The target is a bacterial mRNA interferase, a toxin that cleaves messenger RNA. Its sequence is: MSRVREAPIAPAVRRRGEIWFADLDPIVGREQAGRRPVLIISDDTFSNGPADLVIVCPMTSTLRPIRSFVVIAPPEGGVTVPSAIMCHQVRTISVKRLIERWGAVSGATQQKVSDIVRILIP

The site combines strands with neighbouring loops, and the binder is a nanobody that starts from this sequence: QVQLQESGGGLVQPGGSLRLSCAASGFNVRDDIMNWVRQAPGEGREWVSSITAGAGKTYYADSVKGRFTIARDNVKNTLYLLMDSLKSDDTAVYYCARQVGDFAFKYSFFASWGQGTQVTVSS

Backbone model:
């Protein structure tokens, strides 16, 4: 048993609040498609657990005035232009869809996203 | 064919003002997200400001908030950057760039770029 005896580095590959570039193809219907960044909203234990799954909100660079969008601006999350987190597009994806970590969002942004998702899933 | 042409750069004293223009052809500036991006000597590109399609919501980098204003004239099909309270750190080549689609999260994905206009802020 080495969990506590491993280095105190973050063993988690994927953490809540991180923005990762991901491959969301193929999709069905109105799901957001393509390679794009996603915000990990699932807790670190689940995101690094044996199911090989994360719960995410995809992002778009189309900045429409939609209540379920949370806009972040550079340098937050590693975007280089203003981008929106689509809280209504929450989904579970395989960790194998994750390509590259771009950064992380602030605690305030994480809270705002969580609040919106909670409203949409009463 | 899409073309973007910046103008209005020049030499200015600290605290001074400039207005940059970006004349567009081949598309309507109202229909796409339009951006100003700058590049200082020896540095990478830095996003400065955006204006969205349609209603024209504006966004600014923290380094320029309160000093710069992005604007658009749909009749002249021209994008503007009004720069006030200029500092030496604002010295750069300024580019306007057209952002198309929902996929351009990095400025390397912008569809079209102008040739740039030099802004130099020095005493």
């Amino acid at each position: 048993m080495s969990r506590v005896r491993e280095a105190p580095i973050a063993p988690a590959v994927r953490r809540r609040g991180e923005i990762w570039f991901a491959d969301l193809d193929p999709i069905v219907g109105r799901e957001q498609a393509g390679r794009r960044p996603v915000l990990i909203i699932s807790d670190d234990t689940f995101s690094n657990g044996p199911a090989d799954l994360v719960i995410v909100c995809p992002m778009t660079s189309t900045l429409r005035p939609i209540r379920s969008f949370v806009v972040i601006a550079p340098p937050e999350g590693g975007v280089t232009v203003p981008s929106a987190i689509m809280c209504h597009q929450v989904r579970t994806i395989s960790v194998k869809r994750l390509i590259e970590r771009w950064g992380a969002v602030s605690g305030a942004t994480q809270q705002k996203v969580s609040d919106i998702v909670r409203i949409l899933i009463p | 064919q899409v073309q973007l042409q910046e103008s209005g750069g020049g030499l200015v004293q600290p605290g001074g003002s400039l207005r940059l223009s970006c004349a567009a052809s081949g598309f309507n500036v109202r229909d796409d997200i339009m951006n100003w991006v700058r590049q200082a000597p020896g540095e990478g590109r830095e996003w400065v400001s955006s204006i969205t399609a349609g209603a024209g919501k504006t966004y600014y980098a923290d380094s320029v908030k309160g000093r710069f204003t992005i604007a658009r004239d749909n009749v002249k099909n021209t994008l503007y950057l009004l720069m006030d309270s200029l500092k030496s750190d604002d010295t750069a080549v300024y580019y306007c760039a057209r952002q198309v689609g929902d996929f351009a999260f990095k400025y390397s994905f912008f569809a079209s770029w102008g040739q740039g206009t030099q802004v130099t802020v020095s005493s």

Residues are numbered sequentially along each chain, not by an antibody scheme. The binder's CDR3 runs past target R36, S61, T80 and V81, while CDR2 and framework residue W47 cover a patch around target L63 and P82. All structures and outcomes here are computed predictions, and none has been checked by experiment. Each design is compared with the working design, the best so far, which is initially the starting sequence.

The first change is D102P, in CDR3. The aspartate forms a salt bridge with target R36, a hydrogen bond to Q32 and backbone hydrogen bonds to R36 and S61. Proline is predicted to be tolerated, but with no gain it is not adopted. Only the backbone bonds to S61 remain, which suggests that the charge is dispensable.

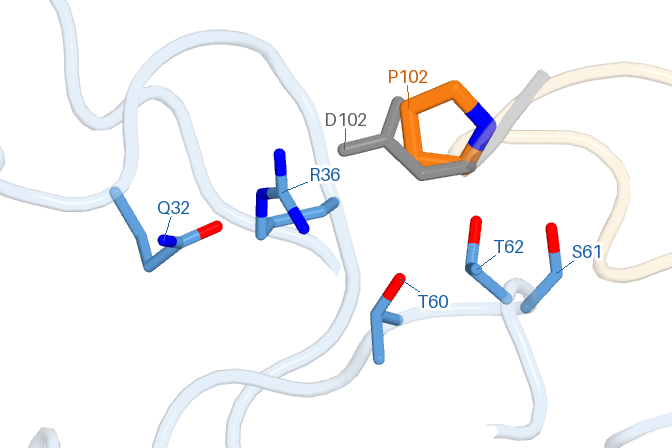
D102P is shown with the old side chain in gray, the new one in orange and target Q32, R36, T60, S61 and T62 in blue. Here and below, any dashes link polar atoms that lie close in one sampled model; the text goes by what most predictions agree on, which may be fewer bonds.

D102T replaces the same aspartate, the partner of target Q32, R36 and S61, with a small, branched side chain. This design comes out behind in the prediction, and D102 stays. No reliable binding pose emerges. Since proline also lacks the charge, the cause may lie in how threonine shapes the loop.

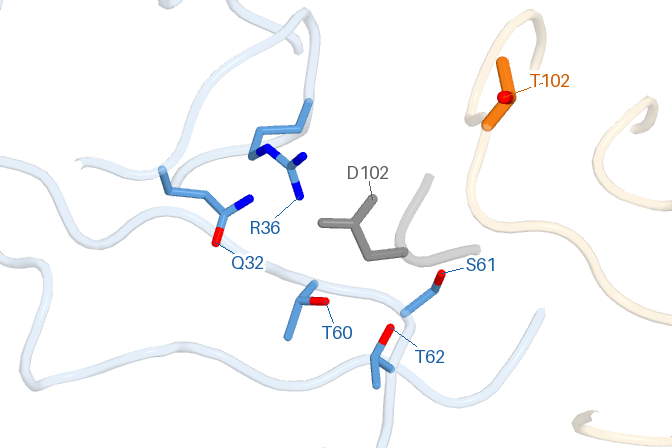
D102T is laid onto the working design's pose, near target Q32, R36 and S61.

In CDR2, S50W enlarges a serine that only grazes target P82. The result is a large predicted loss, so serine is retained. The nanobody can no longer be placed with confidence, probably because there is too little room for an indole ring.

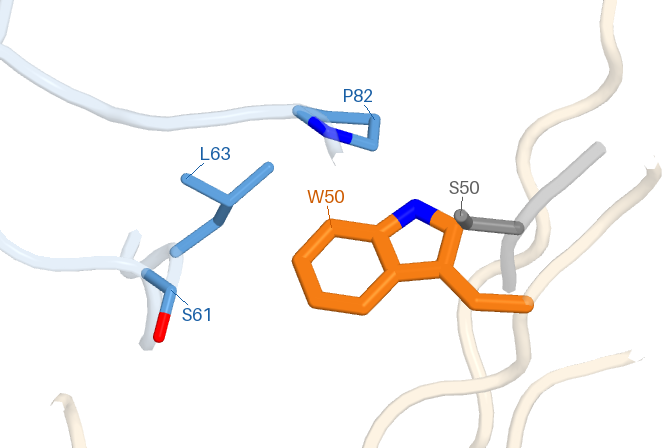
S50W is shown with target S61, L63 and P82.

F110I alters a CDR3 phenylalanine that rests against target V81. The change is predicted to be neutral and is not kept. Isoleucine hardly reaches V81, and binder D102 loses backbone bonds to target R36 and S61. It may supply just enough hydrophobic bulk to stand in for the ring.

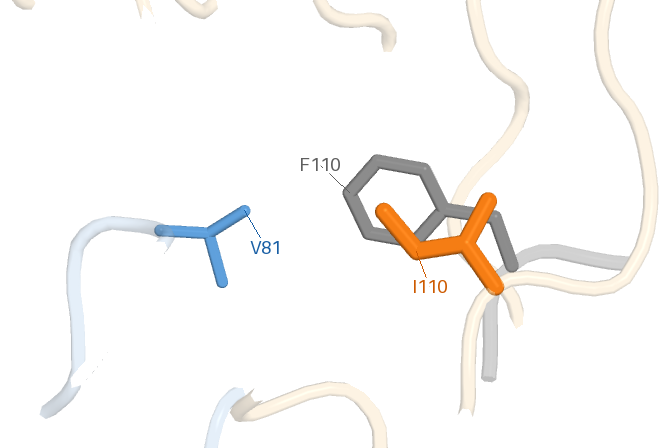
F110I is shown beside target V81.

F110V puts valine in place of the same ring on target V81. It is predicted to be severely damaging, and F110 remains. The variant has no dependable pose. Valine is only one carbon smaller than isoleucine, so the position may need a minimum of bulk.

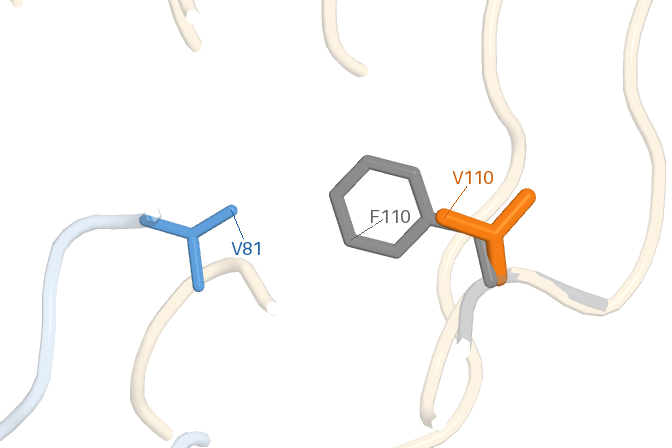
F110V is overlaid on the working design's pose, beside target V81.

Y107Q changes a CDR3 tyrosine that lies against target T80 and bonds to it through the backbone. The design comes out level in the prediction and is not adopted. Glutamine preserves both contacts and adds a hydrogen bond to the T80 backbone, while binder W47 loses touch with target A73. These effects may offset each other.

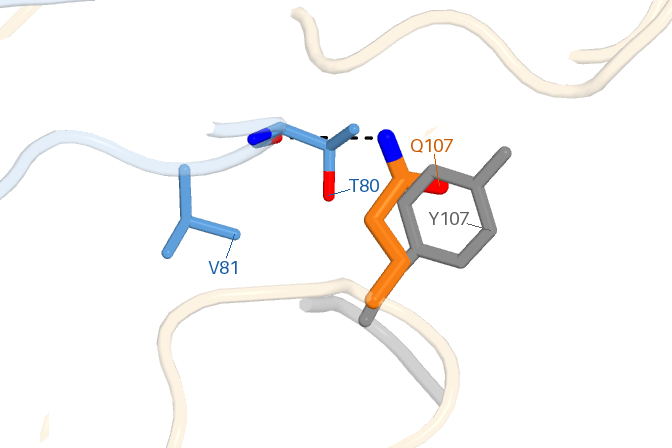
Y107Q is shown with target T80 and V81.

Y107F removes only the hydroxyl from that tyrosine beside target T80. This is predicted to be advantageous and becomes the working design. The ring now contacts target V81, and binder F103 reaches target A33, although binder Y59 leaves target P82 and two other CDR3 backbone bonds disappear. A wholly nonpolar ring probably suits the valine surface better.

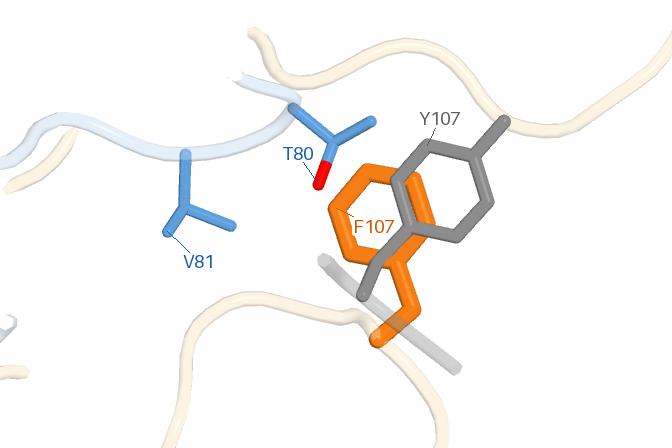
Y107F is shown with target T80 and V81.

In CDR1, I33Q puts an amide in place of an isoleucine that touches target L63. The change is expected to help and is carried forward. Glutamine still lies against L63 and also bonds to the backbone of target S61 and L63, while binder Q99 gives up its bond to S61. The likely benefit is that one side chain both packs and satisfies exposed backbone groups.

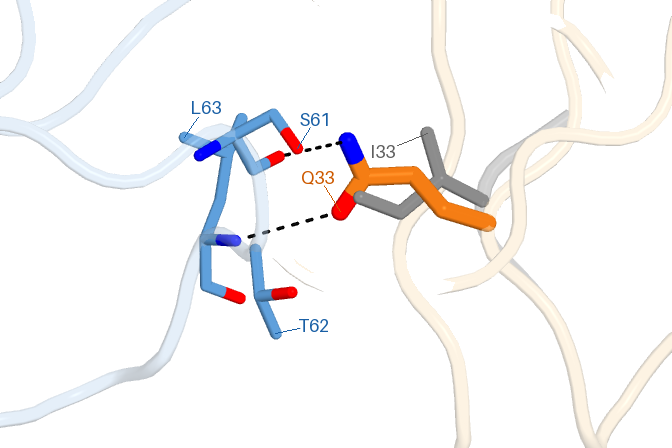
I33Q is shown with target S61, T62 and L63.

T52R lengthens a CDR2 residue that also touches target L63. It brings a predicted loss, so threonine stays. Arginine bonds to the L63 backbone and spreads over target L63, R64 and P65, so the added contacts do not explain the result. Placing a positive charge near R64 is one possible cost.

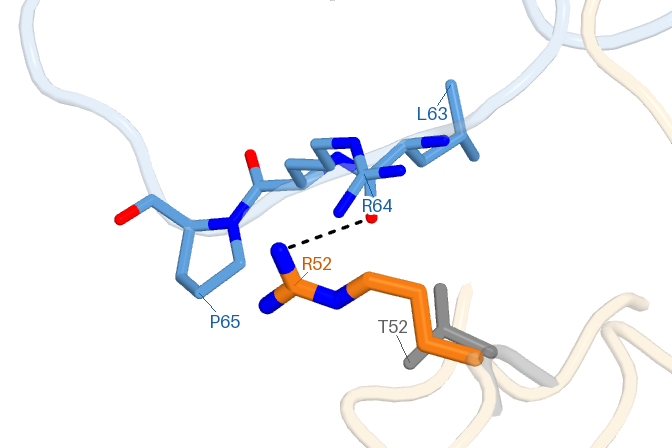
T52R is shown with target L63, R64 and P65.

F105I alters the CDR3 ring that sits among target R36, P37, M59, T60, S61, S83 and W102. The design falls far behind in the prediction and is set aside. Of those partners, isoleucine keeps only target W102, and contacts shift elsewhere in the interface. The pocket appears to need a broad, flat ring to span its walls.

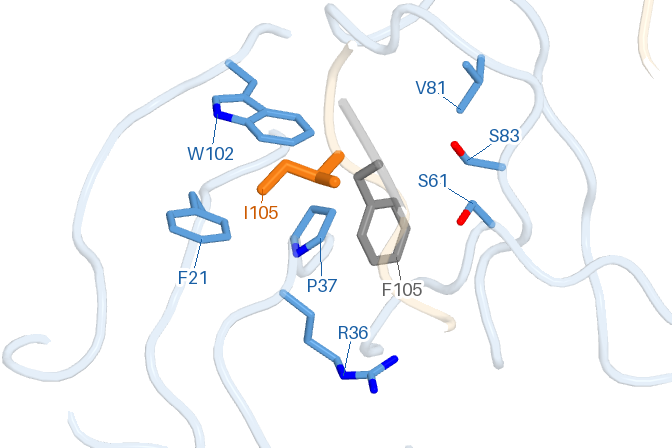
F105I is shown among target F21, R36, P37, S61, V81, S83 and W102.

G101V adds a side chain to a CDR3 glycine whose backbone bonds to target S61 and T62. This is expected to hurt, and glycine is retained. The T62 bond disappears, as does the bond from binder F103 to target S61, though others form nearby. Valine may restrict a backbone shape that glycine adopts easily.

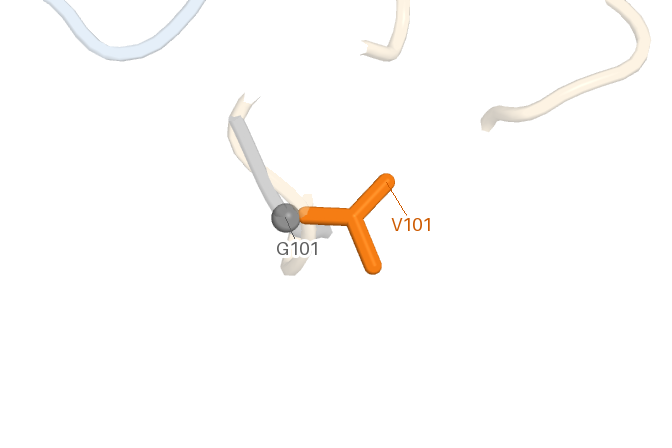
G101V is shown with no target residue near enough to be drawn.

F107L exchanges the ring at binder position 107, which in the current working design touches both target T80 and V81, for an aliphatic group. It is predicted to be deleterious, so F107 stays. Leucine contacts V81 and makes a backbone bond to T80, but no longer packs against the threonine. The larger ring probably covers this patch better.

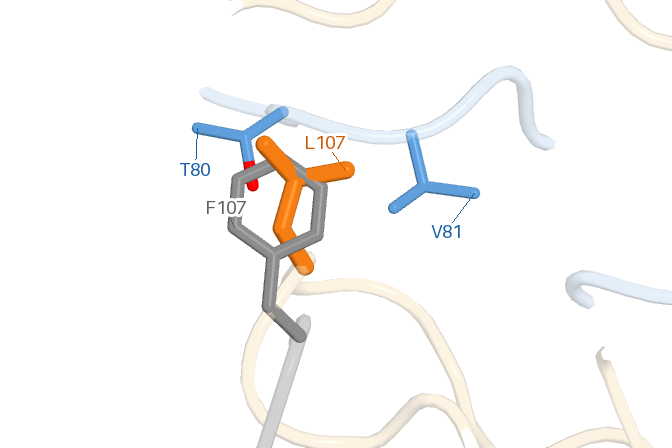
F107L is shown with target T80 and V81.

F103L makes the same exchange at a CDR3 residue whose only steady contact is now a backbone bond to target S61. Here there is a predicted gain, and the change joins the working design. Leucine keeps the bond and settles against target G34 and R36, suggesting that it fits this strand surface more closely than a rigid ring.

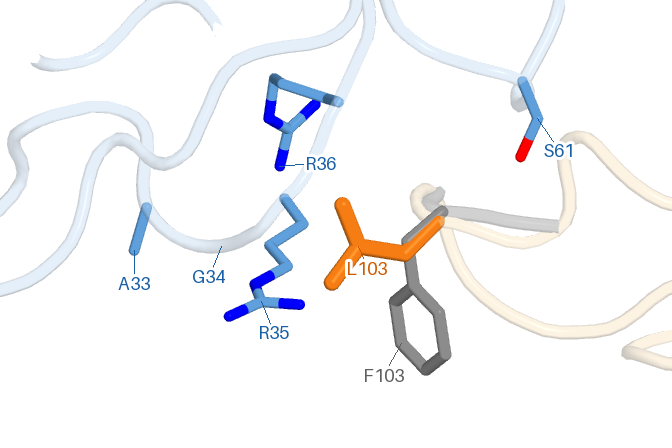
F103L is shown with target A33, G34, R35, R36 and S61.

F110M replaces the phenylalanine on target V81 with a flexible, unbranched chain. The predicted loss is large, and the change is dropped. Methionine still touches V81, but binder Q33, W47 and Y59 lose their packing against target L63, A73 and V71, respectively. Firm bulk at position 110 may help to seat the whole nanobody.

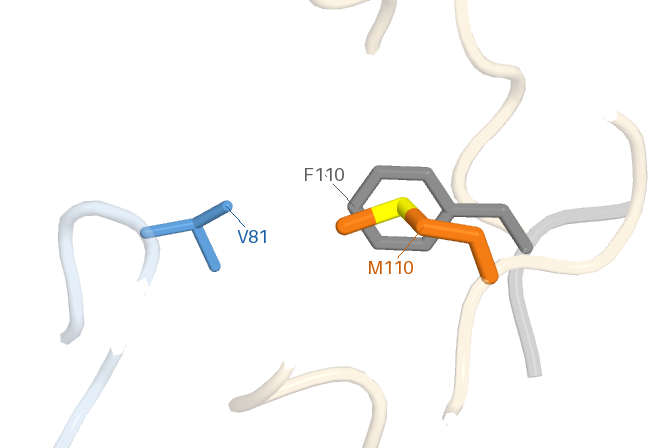
F110M is shown beside target V81.

F110K introduces a charge in place of that same contact with target V81. It is predicted to be strongly deleterious, leaving the working design unchanged. Lysine finds no lasting partner on the target, binder W47 trades target A73 for V81, and binder G101 loses its bond to target S61. A flexible, charged chain seems ill suited to this nonpolar spot.

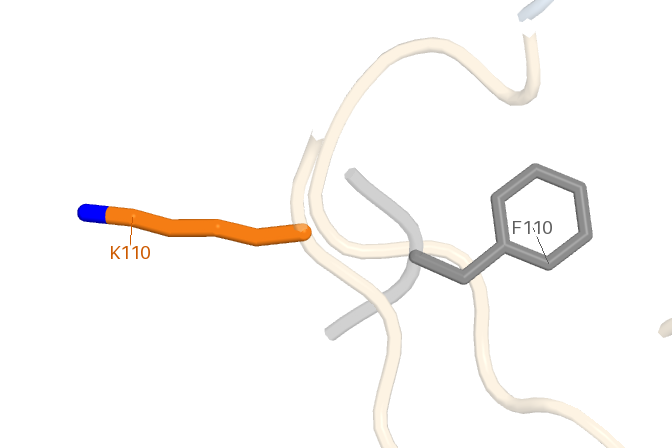
F110K is shown with the previous binder laid onto the new pose and no target residue close enough to draw.

The best design overall combines I33Q, F103L and Y107F. It comes out far ahead of the start in the prediction, with a confidently modelled interface. Its sequence is: QVQLQESGGGLVQPGGSLRLSCAASGFNVRDDQMNWVRQAPGEGREWVSSITAGAGKTYYADSVKGRFTIARDNVKNTLYLLMDSLKSDDTAVYYCARQVGDLAFKFSFFASWGQGTQVTVSS

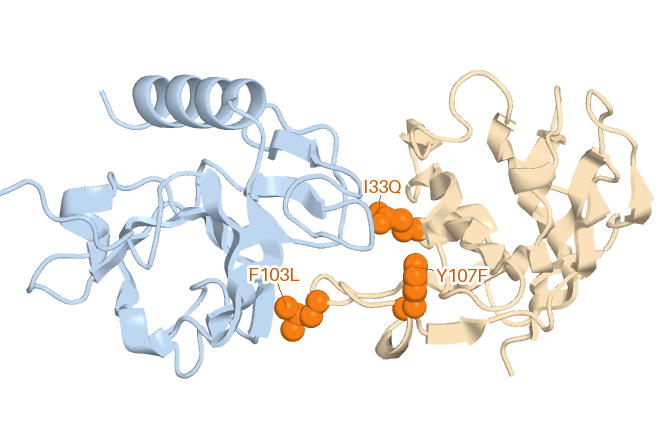
The final complex shows the target in pale blue and the binder in pale orange, with the I33Q, F103L and Y107F side chains as orange spheres.

Against this target, the predictions favor a binder that fills the pocket between target P37, M59 and W102 with the aromatic ring of F105, and grips target S61 through the backbone of binder residues 101 to 104. Glycine is preferred to valine at 101, while 102 accepts aspartate or proline. Around this core they favor glutamine at binder position 33 to bond to the target backbone, leucine at 103 against target G34 and R36, and phenylalanines at 107 and 110 over target V81, with isoleucine tolerated at 110. Binder W47, T52 and Y59 complete the packing on the patch around target L63 and P82.

The predictions disfavor tryptophan at binder position 50, arginine at 52, threonine at 102, the smaller aliphatic groups tried at 105 and 107, and a small, flexible or charged residue at 110. Fit appears to matter more than the number of contacts, since the same exchange of phenylalanine for leucine is expected to help at 103 and hurt at 107.